The target is a PemK-like protein from Cyanobacteriota, possibly one domain of a longer chain. The site is formed by strands, which contribute residues such as V11, K24 and L83, and by the loops beside them.

Target sequence: MTTILPGEFWVAELPFTSGKISKKRPVLVLWLDGQDVVVAAVTSAKPRSRMDIELEDWAASGLRVASTVRLSRLDCLETSLLLGKIGQISPSDAETVKEIWDLEIKPQF

Starting nanobody (VHH): QVQLQESGGGLVQAGGSLRLSCAVSGIDIRGFTMYWYRQAPGKQRELVAIIVYTGSINYADSAKGRFTISRDNTKNTVYLQMDNLKPEDTAVYYCNAWNEDDDYWGQGTQVTVSS

Computed backbone of the complex, before any changes:
Amino acid sequence: MTTILPGEFWVAELPFTSGKISKKRPVLVLWLDGQDVVVAAVTSAKPRSRMDIELEDWAASGLRVASTVRLSRLDCLETSLLLGKIGQISPSDAETVKEIWDLEIKPQF
Amino acid sequence: QVQLQESGGGLVQAGGSLRLSCAVSGIDIRGFTMYWYRQAPGKQRELVAIIVYTGSINYADSAKGRFTISRDNTKNTVYLQMDNLKPEDTAVYYCNAWNEDDDYWGQGTQVTVSS
Repeated sequence: MTTILPGEFWVAELPFTSGKISKKRPVLVLWLDGQDVVVAAVTSAKPRSRMDIELEDWAASGLRVASTVRLSRLDCLETSLLLGKIGQISPSDAETVKEIWDLEIKPQF
Repeated sequence: QVQLQESGGGLVQAGGSLRLSCAVSGIDIRGFTMYWYRQAPGKQRELVAIIVYTGSINYADSAKGRFTISRDNTKNTVYLQMDNLKPEDTAVYYCNAWNEDDDYWGQGTQVTVSS
């Protein structure tokens, strides 16, 4: 059995709402909750908001191209939708993600 | 021009084995995550096996212990060894090559397992 851990990058299959179309993308595992996992999207696009974190150590983390973690794009997935492990976030990139999370990720009401 | 060509399908008795091949041209498979999917009539397409470009491998629960994905980078080819086949494995099997920019599919090869 493959264990999923927070801070790992995985290829995930993200189903669209009512359609049969799904999309694969890299994700960063944030935490697990039973059979569910909360993830942030990973993209090759440049940051578009304060919640986007450009990874410094993307290559050492196993990502194929320079990549951005989008804390503005969170999903809760069943663990079965994590298809394969890519790698693991570096300590310094993890610190950046946590700093941005603590500053920006909160209800606006 | 990218092509993924599956082969090795056919009719086999339950308990038998088949080896599927996906010959790839136009891209280097080392830069892609490679998948086998299958789709039986009237059912949704489902993942069977994956080999991530980093070398990590995973299987659907239905395939674990019976199927083995592998790749040969010198032949630019991905394989699915299927052992102890069951009638439930009857489906069209598709090869898929994915990275963040591209998503290529083969045309599929029919596998039919008779009881």

Structures and binding outcomes here are all computed, not measured. Numbering runs sequentially along each chain, without an antibody scheme. Each round makes a replacement in the nanobody and compares it with the parent, the best design so far.

## Round 1: Y35K

What happens when Y35K puts a lysine in CDR1?

Prediction: The design is far less likely to bind, by the model. Y35 rests against target K24, whereas the lysine variant has no reliable docked arrangement. Losing the ring and placing like charges together are both plausible causes.

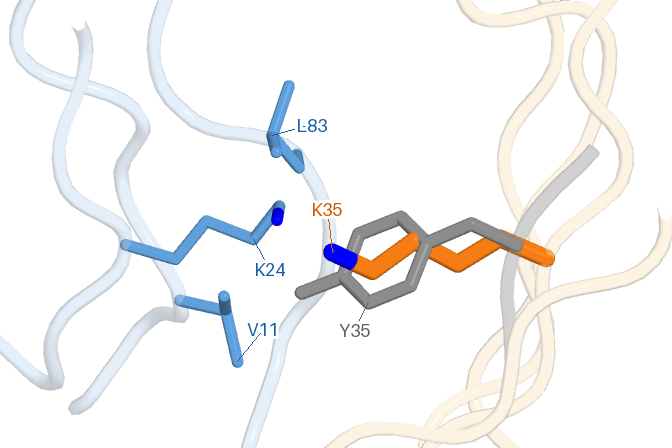
Y35K beside target V11, K24 and L83, with the old side chain gray, the new one orange and target residues blue. In every panel, a dashed line is a polar contact in that particular model; the text counts only contacts that most of the models share.

## Round 2: N99D

How does N99D, an acid for an amide in CDR3, fare?

Prediction: Binding becomes less likely. N99 lies against target R64, but aspartate only grazes it, despite the opposite charge. Binder E100 gains packing and a backbone hydrogen bond with that arginine, while binder Y37, T54 and S56 lose contacts. The starting design stays.

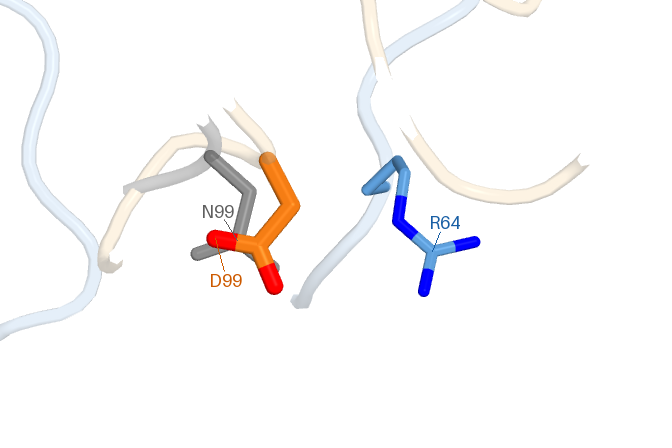
N99D with target R64.

## Round 3: I50L

Does I50L, which moves a branch in a CDR2 side chain, matter?

Prediction: The model makes binding much less likely. I50 packs against target L83, and with leucine no dependable complex emerges. The isomers are equally large, so shape is the probable issue.

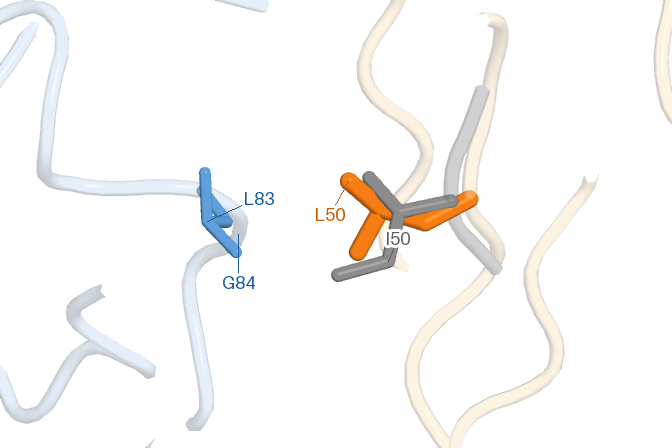
I50L with target L83 and G84.

## Round 4: Y35F

What follows when Y35F removes a hydroxyl from CDR1?

Prediction: This design is far more likely to bind. The ring keeps its contact with target K24 and now also meets target L83. A wholly nonpolar ring probably suits the leucine and the lysine's hydrocarbon stem. Binder Y37 loses its hydrogen bond to target K24, and binder T54 leaves target I86, yet the Y35F design becomes the parent.

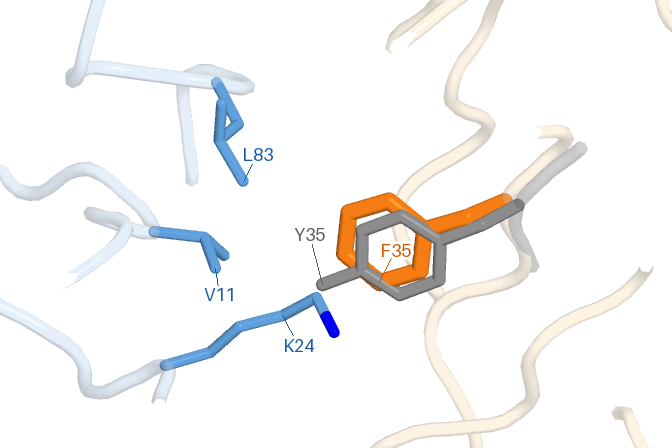
Y35F with target V11, K24 and L83.

## Round 5: S56D

What does S56D do in CDR2?

Prediction: Binding is about as likely as before. In this parent, S56 only brushes target M1 and K85. Aspartate packs against K85 and hydrogen bonds to its backbone, but the cost of shedding water may offset the gain. Serine stays.

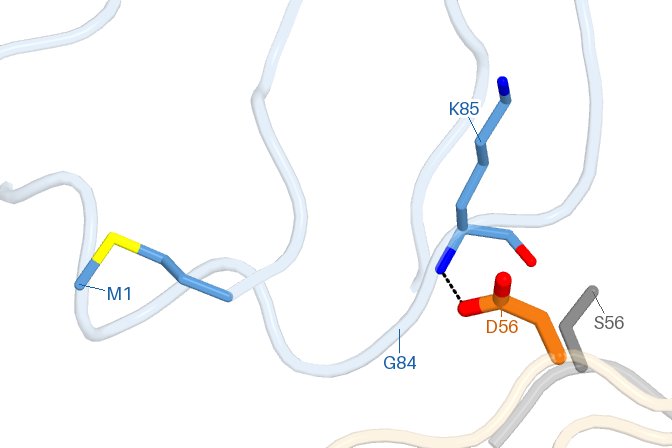
S56D with target M1, G84 and K85.

## Round 6: D103N

What if D103N neutralizes an acid in CDR3?

Prediction: The model sees little difference. D103 skims target I21, S22 and K24, and asparagine makes no lasting contact, which suggests a peripheral position. Binder Y37 gains hydrogen bonds to target E13 and K24 without a clear benefit, and the parent stands.

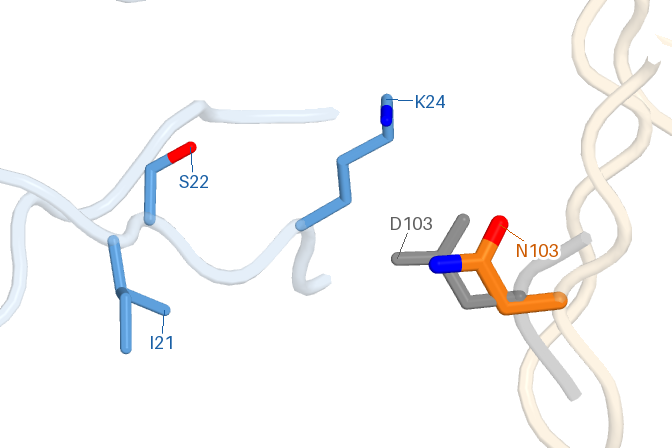
D103N with target I21, S22 and K24.

## Round 7: V52Q

How does the longer, polar side chain of V52Q affect CDR2?

Prediction: The variant is less likely to bind. V52 sits against target G84 and I86, and glutamine trades that packing for a hydrogen bond to the backbone of target K85. Binder Y53 and W98 gain backbone bonds, but binder N58 loses its own to target L83. A compact nonpolar group seems to fit better.

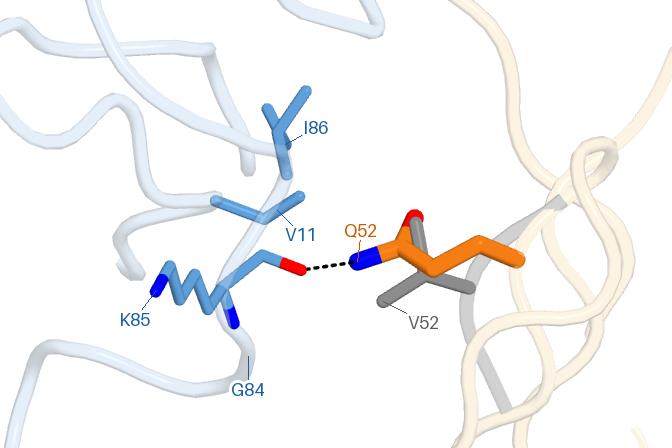
V52Q with target V11, G84, K85 and I86.

## Round 8: N58F

What comes of N58F, which adds a ring to CDR2?

Prediction: The computed chance of binding falls. N58 hydrogen bonds to the backbone of target L83. Phenylalanine lies against target G84 and K85 but cannot make that bond, so this strand appears to prefer a polar partner here.

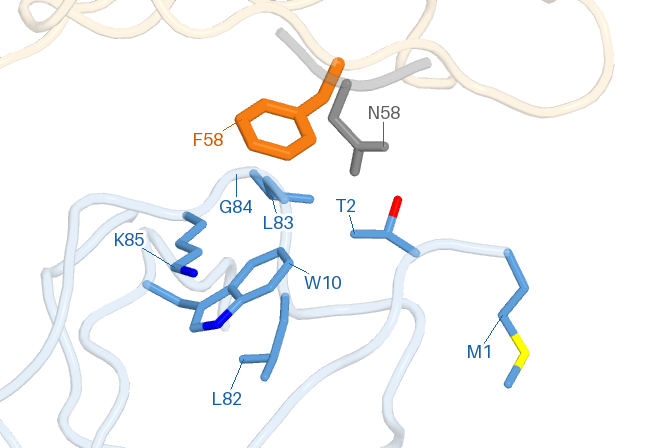
N58F with target M1, T2, W10 and L82 through K85.

## Round 9: Y53M

What is the effect of Y53M in CDR2?

Prediction: Binding is less likely than for the parent. Y53 covers target G62, L63 and R64 and hydrogen bonds to the backbone of G62 and R64. Methionine keeps only the packing on R64, probably a poor exchange on a loop with exposed polar groups.

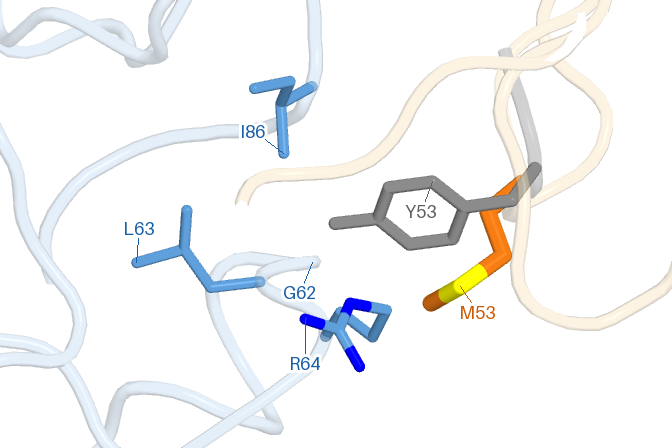
Y53M with target G62, L63, R64 and I86.

## Round 10: G31S

Does G31S in CDR1 change the outlook?

Prediction: The likelihood of binding is essentially unchanged. Glycine and serine alike make only glancing contact with target R64. Binder Y53 and T54 lose some packing on the same loop at no evident cost, and glycine is retained.

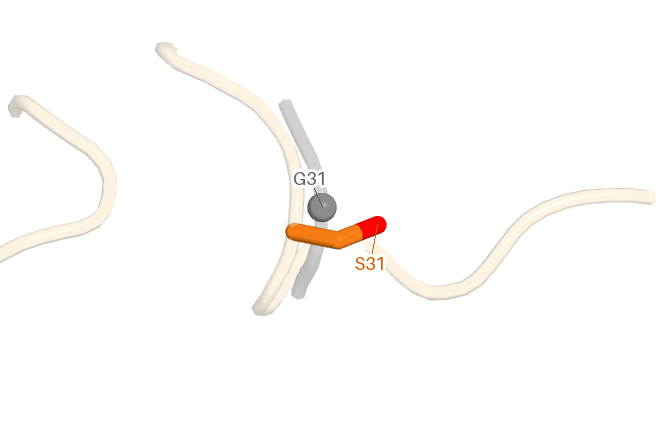
G31S, with no target residue close enough to be drawn.

## Round 11: F35E

What happens when F35E brings a negative charge into CDR1?

Prediction: By the model, binding is far less likely. Glutamate forms a salt bridge with target K24 but gives up the ring's contact with target L83. Binder Y37 also loses packing on K24, as do binder W98 and E100 on target P26. With either charge faring badly, position 35 appears to need a nonpolar surface.

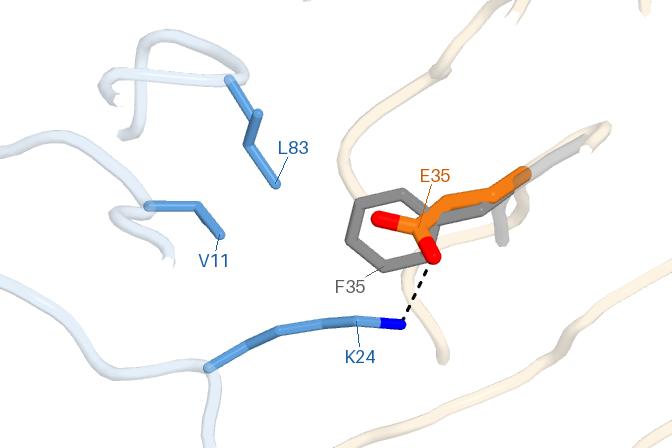
F35E with target V11, K24 and L83.

## Round 12: E100A

How does the design respond when E100A shortens a CDR3 side chain?

Prediction: It becomes less likely to bind. E100 packs against target P26 and forms a salt bridge with target R64. Alanine loses the bridge and scarcely reaches the proline, and either loss could explain the drop.

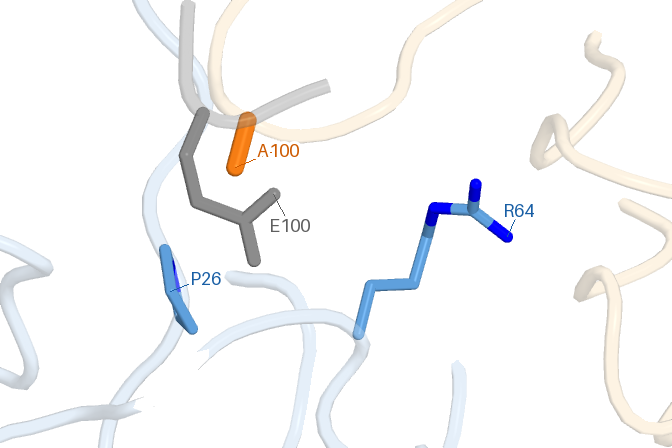
E100A with target P26 and R64.

## Round 13: E100Y

What about E100Y at the same position?

Prediction: The model rates binding as less likely. Tyrosine keeps the packing on target P26, adds target V65 and hydrogen bonds to target S67. However, the salt bridges to target R64 from binder positions 100 and 101 disappear. The new contacts, including a bridge from binder D103 to target K24, apparently do not compensate.

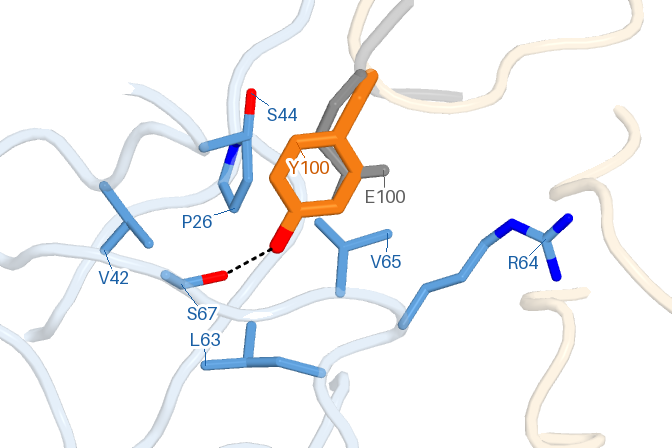
E100Y with nearby target residues, including P26, R64, V65 and S67.

## Round 14: D101G

What does D101G, which removes the next side chain in CDR3, do?

Prediction: Binding remains about equally likely. The salt bridge from D101 to target R64 is gone, and glycine hardly reaches the arginine. Binder E100 still pairs with R64, which may make this bridge dispensable. The parent is kept.

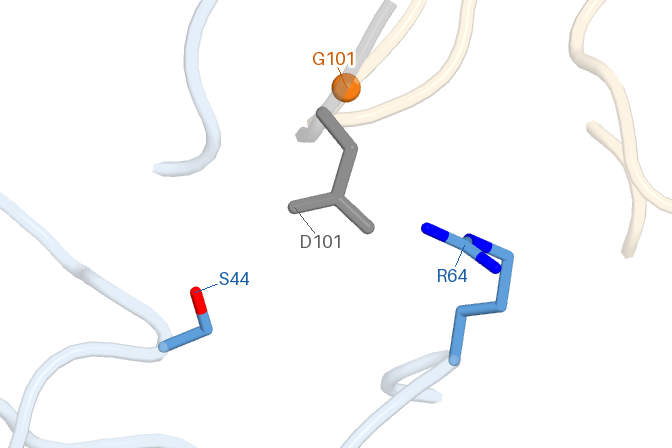
D101G with target S44 and R64.

## Round 15: Y53R

How does Y53R, a positive charge in CDR2, compare?

Prediction: The variant is roughly as likely to bind as the parent. Arginine packs against target R64 and hydrogen bonds to the backbone of target G62 and L63, much as tyrosine does with G62 and R64. Set beside methionine, this suggests that backbone bonding matters more than aromaticity. Tyrosine stays.

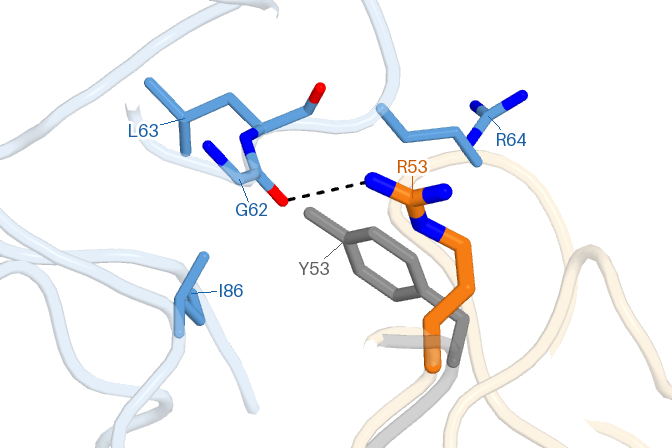
Y53R with target G62, L63, R64 and I86.

## Round 16: Y53G

And what if Y53G removes that side chain altogether?

Prediction: The chance of binding drops sharply in the model. Glycine keeps none of tyrosine's hold on the target loop from G62 to R64, and binder N58 loses its bond to the backbone of target L83. Since methionine costs less, packing at position 53 probably contributes alongside hydrogen bonding.

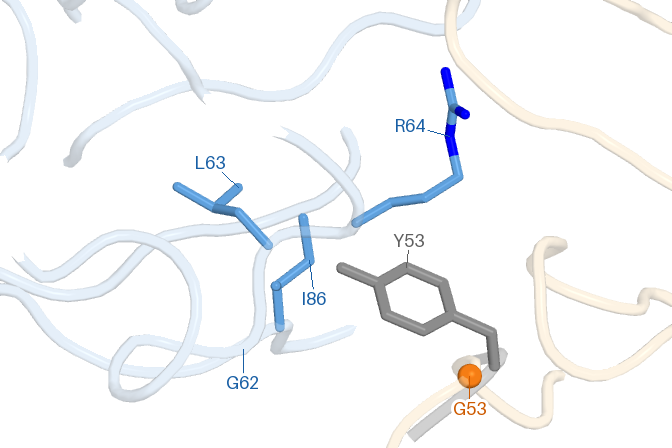
Y53G with target G62, L63, R64 and I86.

## Round 17: W98F

What does the smaller ring of W98F mean for CDR3?

Prediction: Binding is less likely. W98 spans target V11, K24, R25 and P26, while phenylalanine reaches only K24. Binder Y37, Y53 and T54 lose packing as well. The broad indole seems necessary to cover this patch.

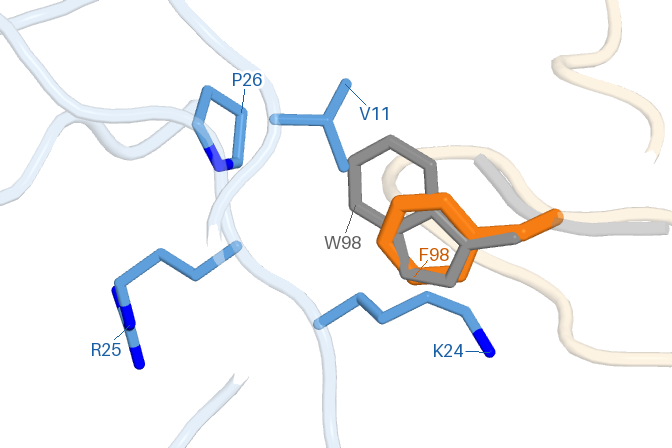
W98F with target V11, K24, R25 and P26.

## Round 18: E100W

How does E100W fare in CDR3?

Prediction: The model finds this variant less likely to bind. Tryptophan spreads over target P26, T43, S44 and V65, but loses the salt bridge with target R64, and binder Y53 loses packing on target G62 and L63. Alanine, tyrosine and tryptophan all fall short of glutamate, which points to its charge as the useful feature.

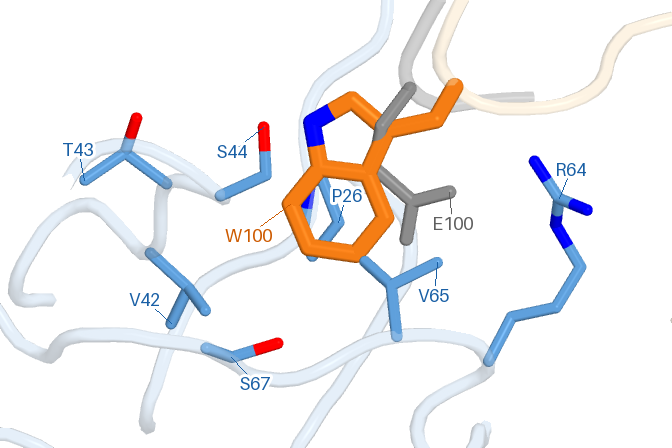
E100W with nearby target residues, including P26, T43, S44, R64 and V65.

## Round 19: I50V

What happens when I50V trims a carbon from CDR2?

Prediction: The design is more likely to bind. I50 packs against target L83 and G84, whereas valine only brushes them, and binder Y37 regains its hydrogen bond to target K24. The contacts do not fully explain the gain. Valine keeps the branch near the backbone that leucine lacks, and its smaller size may ease a tight fit. I50V is carried forward.

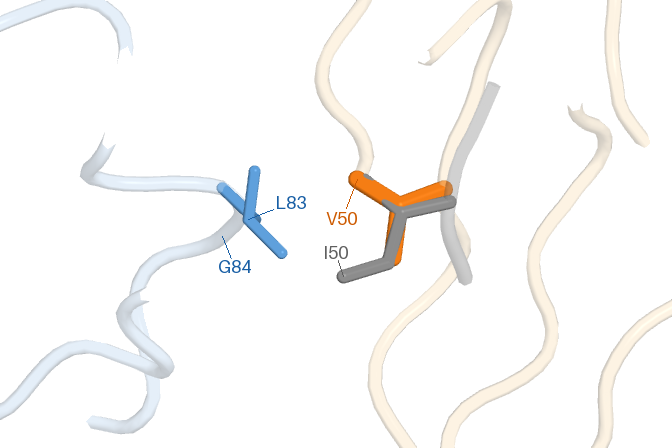
I50V with target L83 and G84.

## What the predictions favor

The best design carries Y35F/I50V. By the model it is far more likely to bind than the starting nanobody, and its interface is predicted with confidence.

Final sequence: QVQLQESGGGLVQAGGSLRLSCAVSGIDIRGFTMFWYRQAPGKQRELVAVIVYTGSINYADSAKGRFTISRDNTKNTVYLQMDNLKPEDTAVYYCNAWNEDDDYWGQGTQVTVSS

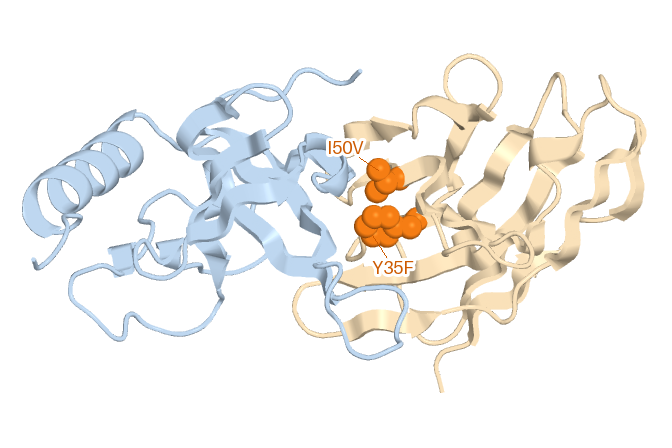
The final complex, with the target pale blue, the binder pale orange and the side chains that differ from the start as orange spheres.

The predictions favor nonpolar cover for the target's strands: phenylalanine at binder position 35 against K24 and L83, and tryptophan at 98 across V11 and K24 through P26. Near target L83 and G84, they favor compact valines at binder positions 50 and 52.

Polar contacts surround this core. Binder position 53 needs a long side chain that bonds to the backbone of the target's G62 to R64 loop, as tyrosine and arginine do. Binder N58 bonds to the backbone of target L83, binder N99 rests on target R64, and binder E100 pairs with that arginine's charge. Binder positions 31, 56, 101 and 103 tolerate the replacements tried.

The model argues against charge at binder position 35, leucine at 50, glutamine at 52, methionine or glycine at 53, a smaller ring at 98 and aspartate at 99. It also disfavors trading the polar contacts at 58 or 100 for aromatic bulk, even when the ring touches more of the target.